Q: What surface of the target does this binder cover?

A: A mostly helical patch and an adjoining loop on a helix-turn-helix transcriptional regulator from Eubacteriales. The patch mixes hydrophobic and basic side chains, and the loop is acidic.

Q: The target sequence is: MNVTYKKLWKLLIDKQITAADIRRATELSSCTMSKLRHDEPVSITVLLKVAAVLDCDISDMCEFEKSSVDR

The starting binder, a 122-residue nanobody, is: QVQLVESGGGLVQAGGSLRLSCAASGRGFSIKLIGWFRQAPGKERDIVAAILIRGGRTYYADSVKGRFTISRDNAKNTVYLQMNSLKPEDTAVYYCNANAYDPYTGVGFESWGQGTQVTVSS

This is the structural model for those sequences.
Amino acid sequence: MNVTYKKLWKLLIDKQITAADIRRATELSSCTMSKLRHDEPVSITVLLKVAAVLDCDISDMCEFEKSSVDR
Amino acid sequence: QVQLVESGGGLVQAGGSLRLSCAASGRGFSIKLIGWFRQAPGKERDIVAAILIRGGRTYYADSVKGRFTISRDNAKNTVYLQMNSLKPEDTAVYYCNANAYDPYTGVGFESWGQGTQVTVSS
């Protein structure tokens, strides 16, 4: 099962918030931001921090994409 | 700057209950996330539960789901962790954590409490 953060990046565009704004408000490392950009897993703590800054739920920022047929 | 004061830790027999409190104070900052973490001797500090202040949504680690409840007092800036059906494996120092930011600059701050010991005897 894979994760995508496409919803996060669309939400940032809609709110006119930059990646630099997120880093400043969350103090996330550039390594963590790179993982978000490349749809790599991050900790639940990272997701909670970003959701808190954006005033949204984790489900508003990510989706799990299945690599096989859902059973 | 956000100050966090924990209380409510102690010694309890297995199967018992405790309620931890985290009182948060500070002006000029917006607190957006409050959580509880724990650290047992020789282990890393792990998230236990968290509450997103706006909207009131909660998160629980799998190991505590159904036993622990995080809640917020609307009249006070205080977050609680009700811990029921305690097990010896829950023995740890419990830390309150808050994530806040300055709404004028957008600069974020993370604050930790000093920790409160919870010991569950068999």

How do they fit together?

A: With each chain numbered sequentially, not by an antibody scheme, CDR1 and CDR2 cover the target's helix around Leu48 and Ala52 and reach its Asp55 and Asp57. CDR3 meets the target's Arg24 and Lys49. All structures and binding outcomes here are computed, not measured in a laboratory. Each mutant is made from, and compared with, the best design so far, called the template.

Q: Does Gly55 to Arg, in CDR2, make the binder stickier?

A: Yes, it is predicted to be stickier. Glycine has no lasting contact, whereas arginine lies against the target's Asp55 and Cys56, forming a salt bridge with Asp55 and a hydrogen bond to its backbone. Binder Lys32 loses its own bridge to that aspartate, and binder Arg57 stops resting against target Asp57, but the new charge pairing seems to outweigh this. The mutant becomes the template.

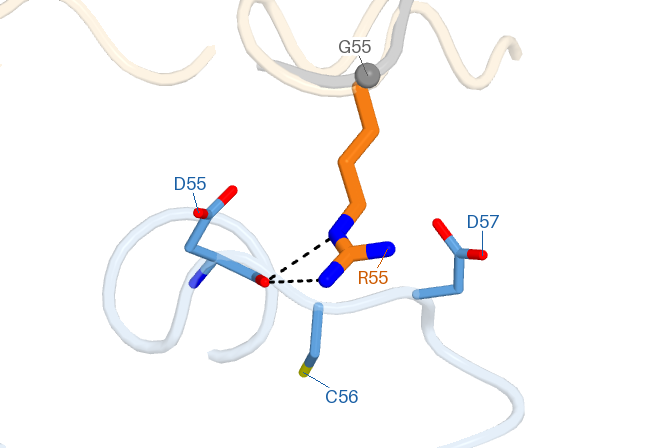
Gly55 to Arg, with the old residue gray, the new one orange, and target Asp55, Cys56 and Asp57 blue. Throughout, dashed lines are the polar contacts of just the one model drawn; a bond that most other predictions lack is treated as absent in the text.

Q: Would Leu33 to Phe, Arg54 to Pro and Gly106 to Asn, one in each CDR, help or hurt?

A: They are predicted to hurt, so the template stays. Phenylalanine meets the target's Leu48 and Lys49 as leucine does, and position 106 only grazes the target either way. Proline still touches target Asp55 but cannot keep arginine's salt bridge. That loss may contribute, though the three effects cannot be separated.

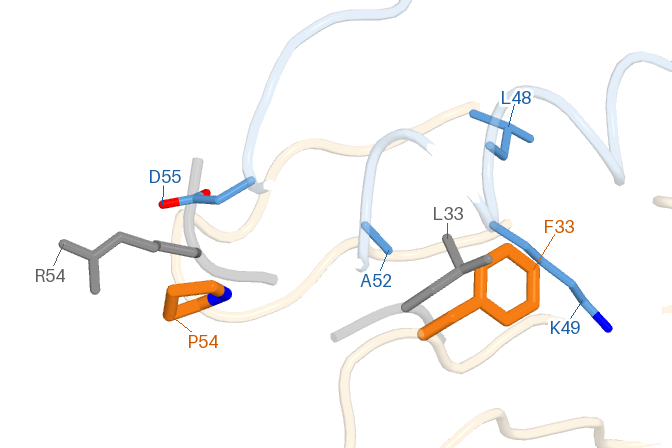
Leu33 to Phe and Arg54 to Pro, near target Leu48, Lys49, Ala52 and Asp55.

Q: Is the binder improved by Phe29 to Ser and Lys32 to Arg in CDR1, with Val107 to Leu in CDR3?

A: It appears so in the prediction, and all three enter the template. Arg32 keeps lysine's contact with target Ala52 and adds hydrogen bonds to the backbone of Ala52 and Val53, a good use of its several donor groups. Position 29 has no stable contact before or after. Target Arg24 loses its contact with position 107 and its backbone bond to binder Gly108, while binder Tyr101 settles against target Ala25 and Val53. No single edit can take the credit.

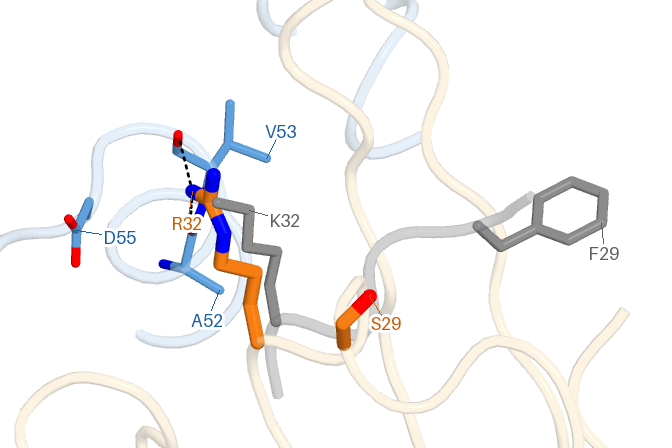
Lys32 to Arg and Phe29 to Ser, with target Ala52, Val53 and Asp55.

Q: How do Arg57 to Asp and Tyr59 to Arg in CDR2, with Tyr101 to Phe in CDR3, affect recognition?

A: Predicted recognition suffers badly. Position 57 trades a salt bridge with the target's Asp57 for a negative charge beside it, probably repulsive, and binder Arg55 loses its salt bridge and hydrogen bond to target Asp55. Position 59 keeps target Leu48 but swaps Ile44 for Ile58, while position 101 keeps target Ala25 and loses Val53.

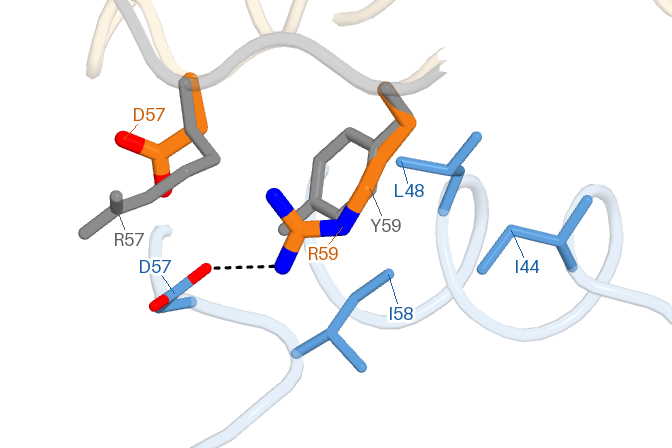
Tyr59 to Arg and Arg57 to Asp, near target Ile44, Leu48, Asp57 and Ile58.

Q: Is Leu33 to Phe alone beneficial, detrimental or neutral?

A: Strongly detrimental, as modelled. The ring still meets target Leu48 and Lys49, but binder Arg32 loses its hydrogen bonds to the target backbone, and binder Arg55 leaves target Cys56. The extra bulk may disturb how nearby residues sit.

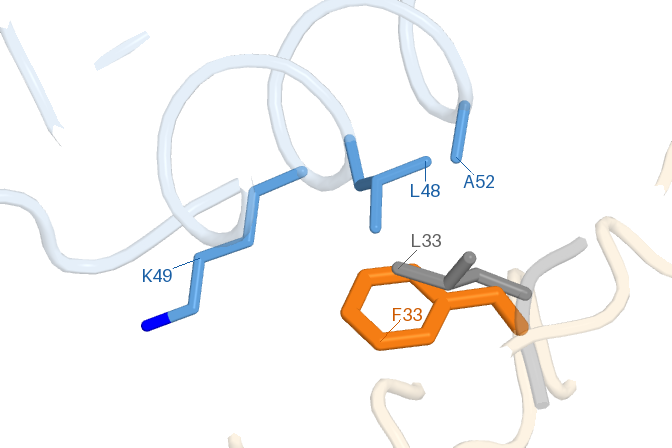
Leu33 to Phe, beside target Leu48, Lys49 and Ala52.

Q: After Leu33 to Gly in CDR1, with Leu52 to Ile and Arg54 to Lys in CDR2, does the binder attach better?

A: No, it is expected to attach far less well. In the template, the two leucines cover the target's Leu48, Lys49, Ala51 and Ala52, and Arg54 pairs with target Asp55. The mutant cannot be placed reliably, so its contacts are unknown, though lost hydrophobic cover is a plausible cause.

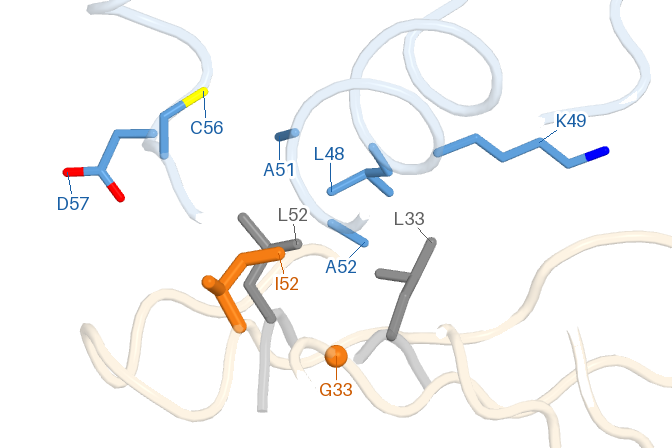
Leu52 to Ile and Leu33 to Gly, with target Leu48, Lys49, Ala51 and Ala52.

Q: Does Asn99 to Lys, in CDR3, make the binder stickier?

A: No, the prediction is much less sticky, with no trustworthy binding arrangement. Asparagine lies against the target's Lys49, so a lysine here would probably bring two positive charges together.

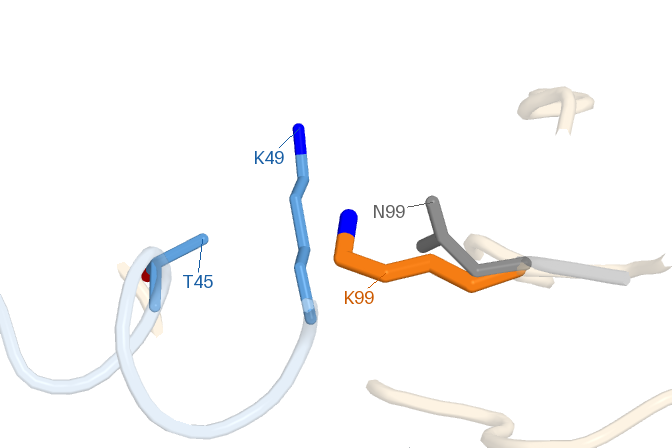
Asn99 to Lys, laid onto the template's pose, with target Thr45 and Lys49.

Q: Would Tyr59 to Leu help or hurt?

A: It is predicted to hurt greatly. Tyrosine spans the target's Ile44 and Leu48, while leucine reaches only Ile44. Losing Leu48 may matter in this template, though that is a small visible change for so large a drop.

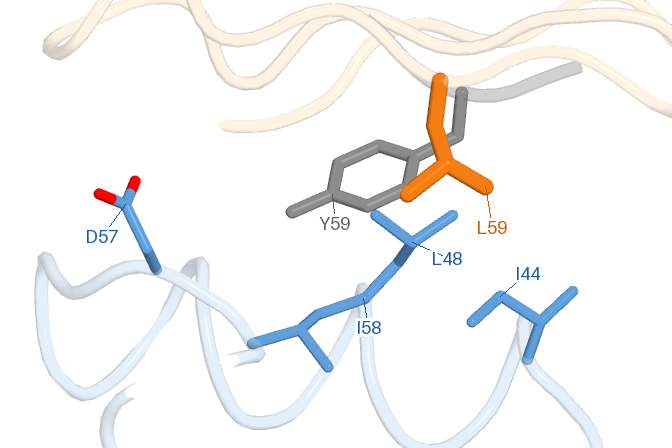
Tyr59 to Leu, near target Ile44, Leu48, Asp57 and Ile58.

Q: Is the binder improved by Ala50 to Phe, in CDR2?

A: It appears not; predicted binding worsens sharply. Alanine just brushes the target's Leu48, and with phenylalanine the binder's placement becomes uncertain. There may be no room for a ring.

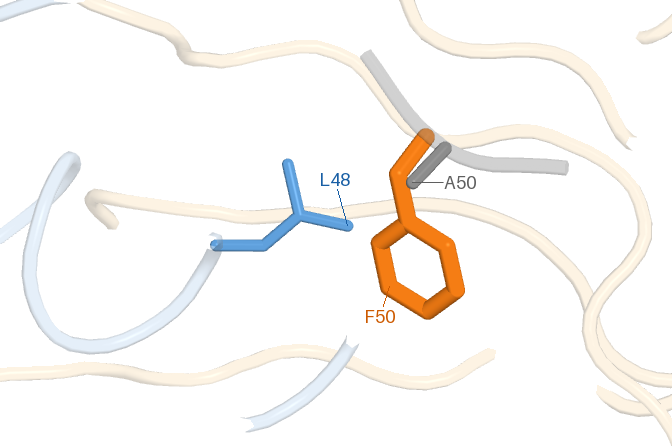
Ala50 to Phe, beside target Leu48.

Q: What does reverting Arg55 to Gly do to recognition?

A: Modelled recognition suffers heavily. The salt bridge and hydrogen bond to target Asp55 vanish, along with the contact with Cys56, and glycine offers nothing in return. The template keeps its arginine.

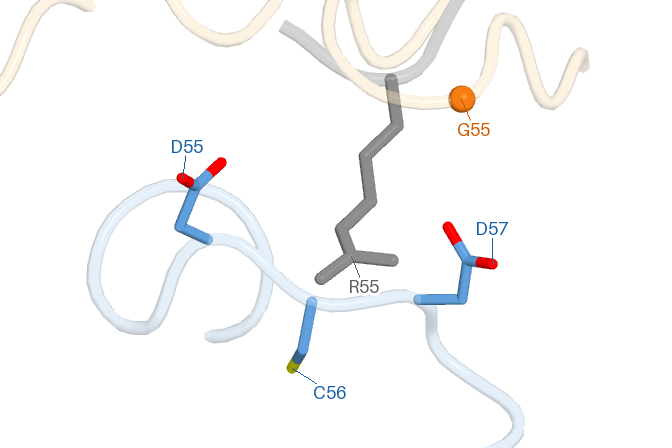
Arg55 to Gly, with target Asp55, Cys56 and Asp57.

Q: Which label fits Asn99 to Phe: beneficial, detrimental or neutral?

A: Beneficial, by prediction. Where asparagine meets only the target's Lys49, phenylalanine also reaches Thr26, Ala52 and Val53, apparently filling a largely nonpolar space between helices. Binder Gly108 gains a backbone hydrogen bond with target Ala25, although binder Tyr59 slips off target Leu48. This mutant is the new template.

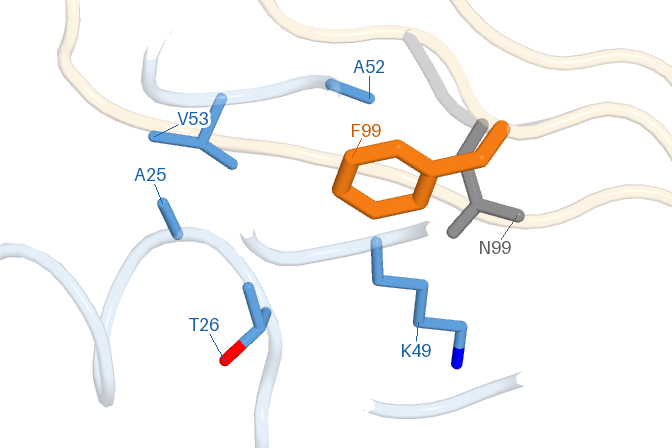
Asn99 to Phe, among target Ala25, Thr26, Lys49, Ala52 and Val53.

Q: After Leu33 to Tyr, Arg55 to Gly and, in CDR3, Glu110 to Asp, does the binder attach better?

A: No, its computed attachment is far poorer. Aspartate preserves the salt bridge to target Lys49, and tyrosine adds target Ala52 to leucine's contacts. However, glycine gives up the acidic loop, binder Leu52 leaves target Ala51 and Ala52, and binder Arg32 loses its bond to target Val53. New contacts from binder Ala50 and Tyr59 to target Leu48 apparently do not compensate.

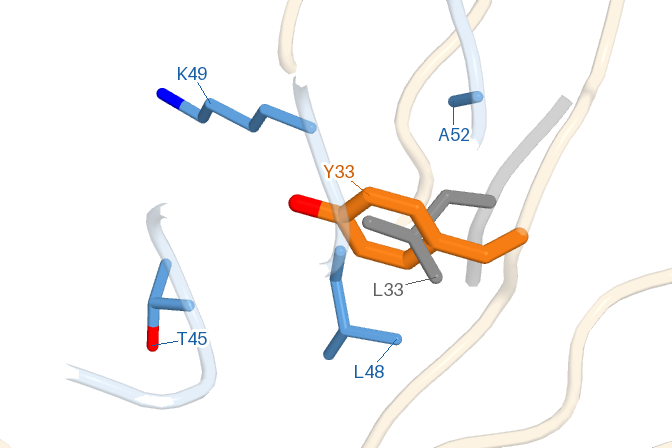
Leu33 to Tyr, near target Thr45, Leu48, Lys49 and Ala52.

Q: Does Tyr59 to Thr make the binder stickier?

A: No, it is predicted to be about equally sticky, and the template keeps tyrosine. Threonine only skims the target's Ile44 and Leu48. Tyrosine now rests on Ile44 alone, so there may be less to lose than when leucine replaces it in the earlier template.

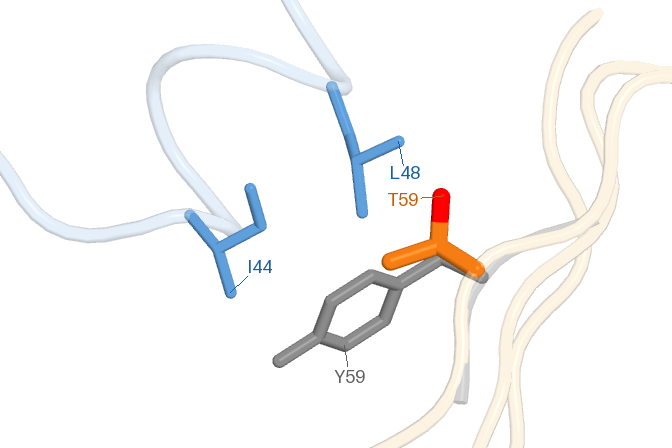
Tyr59 to Thr, beside target Ile44 and Leu48.

Q: Would Leu52 to Tyr, Tyr59 to Arg and Phe99 to Arg help or hurt?

A: They hurt severely in the prediction, leaving no dependable picture of the complex. The original residues cover mostly hydrophobic target surface, including Ile44, Leu48, Ala52 and Val53. Added bulk and charge probably suit it poorly, and Arg99 could repel target Lys49, but no one edit can be blamed.

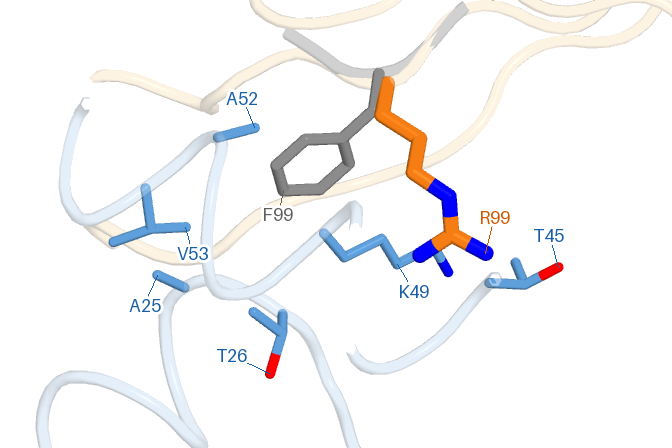
Phe99 to Arg, laid onto the template's pose, with target Thr26, Lys49, Ala52 and Val53.

Q: Is the binder improved by Arg57 to Tyr?

A: It appears not; predicted binding hardly changes, so arginine stays. Tyrosine gives up the salt bridge with target Asp57 and leans on target Leu48 and Ile58, while binder Phe99 loses target Thr26. Hydrophobic contact seems roughly to repay those losses.

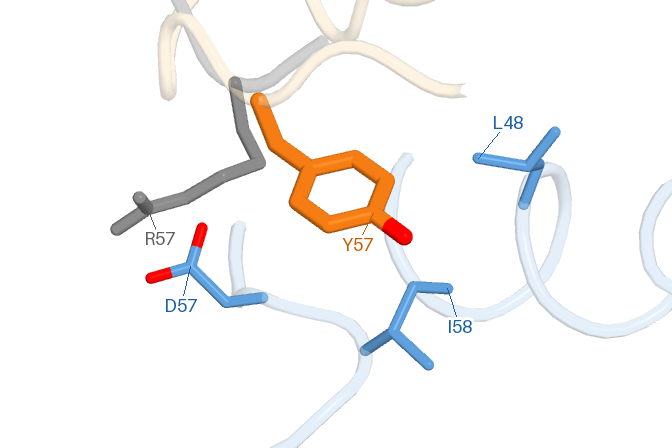
Arg57 to Tyr, near target Leu48, Asp57 and Ile58.

Q: How does Arg32 to Trp affect recognition?

A: Recognition is expected to suffer greatly. Tryptophan touches the target's Ala52 and Val53 but lacks arginine's hydrogen bonds to their backbone. Binder Arg54 and Tyr59 gain bonds to the target backbone, and Tyr59 shifts from target Ile44 to Leu48, without rescuing the mutant. The site seems to prefer a flexible, positive side chain.

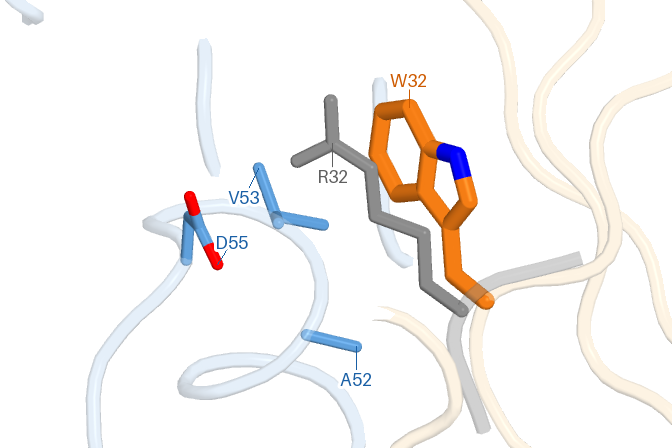
Arg32 to Trp, beside target Ala52, Val53 and Asp55.

Q: And Arg32 to Tyr: beneficial, detrimental or neutral?

A: Highly detrimental, as computed. Tyrosine also lies against target Ala52 and Val53 without arginine's hydrogen bonds, bonding instead to the backbone of target Ala25. Despite some gains elsewhere, binder Ile47, Arg57 and Phe99 lose close contact with target Ile44, Asp57 and Ala52, respectively. A ring again seems a poor substitute.

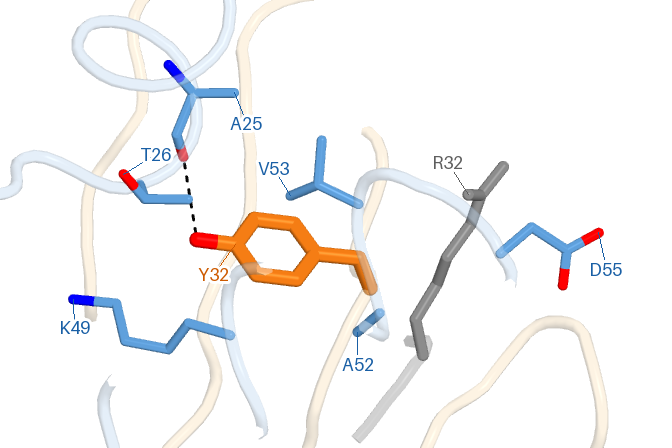
Arg32 to Tyr, with target Ala25, Ala52, Val53 and Asp55.

Q: After Phe109 to Tyr, in CDR3, does the binder attach better?

A: No, predicted attachment is about as before, and the template stands. Neither ring makes lasting contact with the target, which probably explains why the added hydroxyl matters little.

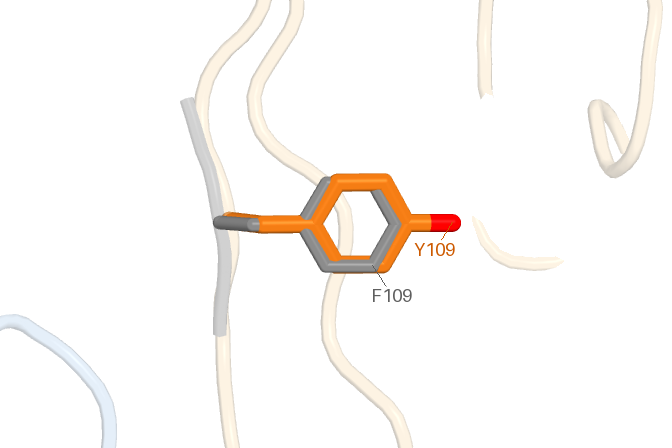
Phe109 to Tyr, with no target residue close enough to be drawn.

Q: Which design comes out best overall?

A: The one carrying Phe29 to Ser, Lys32 to Arg, Gly55 to Arg, Asn99 to Phe and Val107 to Leu. It is predicted to bind far better than the starting binder, with a confidently modelled interface.

Its sequence is: QVQLVESGGGLVQAGGSLRLSCAASGRGSSIRLIGWFRQAPGKERDIVAAILIRRGRTYYADSVKGRFTISRDNAKNTVYLQMNSLKPEDTAVYYCNAFAYDPYTGLGFESWGQGTQVTVSS

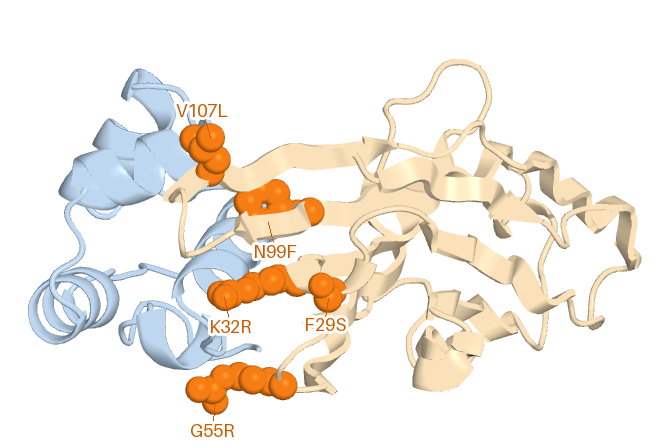
The whole final complex, with the target pale blue, the binder pale orange, and side chains that differ from the start as orange spheres.

Q: What does this target want from a binder?

A: The predictions favor a closely fitted hydrophobic center bordered by complementary charges. Binder Leu33 and Leu52 cover the helix around target Leu48, while Phe99 supplies a ring against target Thr26, Lys49, Ala52 and Val53. At the border, binder Arg54 and Arg55 pair with target Asp55, Arg32 bonds to the target backbone at the helix end, and Glu110 pairs with target Lys49. Of the gains, Arg55 and Phe99 have the clearest support, since each helps as a single edit.

In the final template, binder positions 57 and 109 each tolerate tyrosine and 59 tolerates threonine, although leucine at 59 is costly in an earlier one. The predictions argue against rings at binder positions 32, 33 and 50, glycine at 55 and positive charge at 99. Less certainly, they also disfavor an acidic side chain facing the target's Asp57.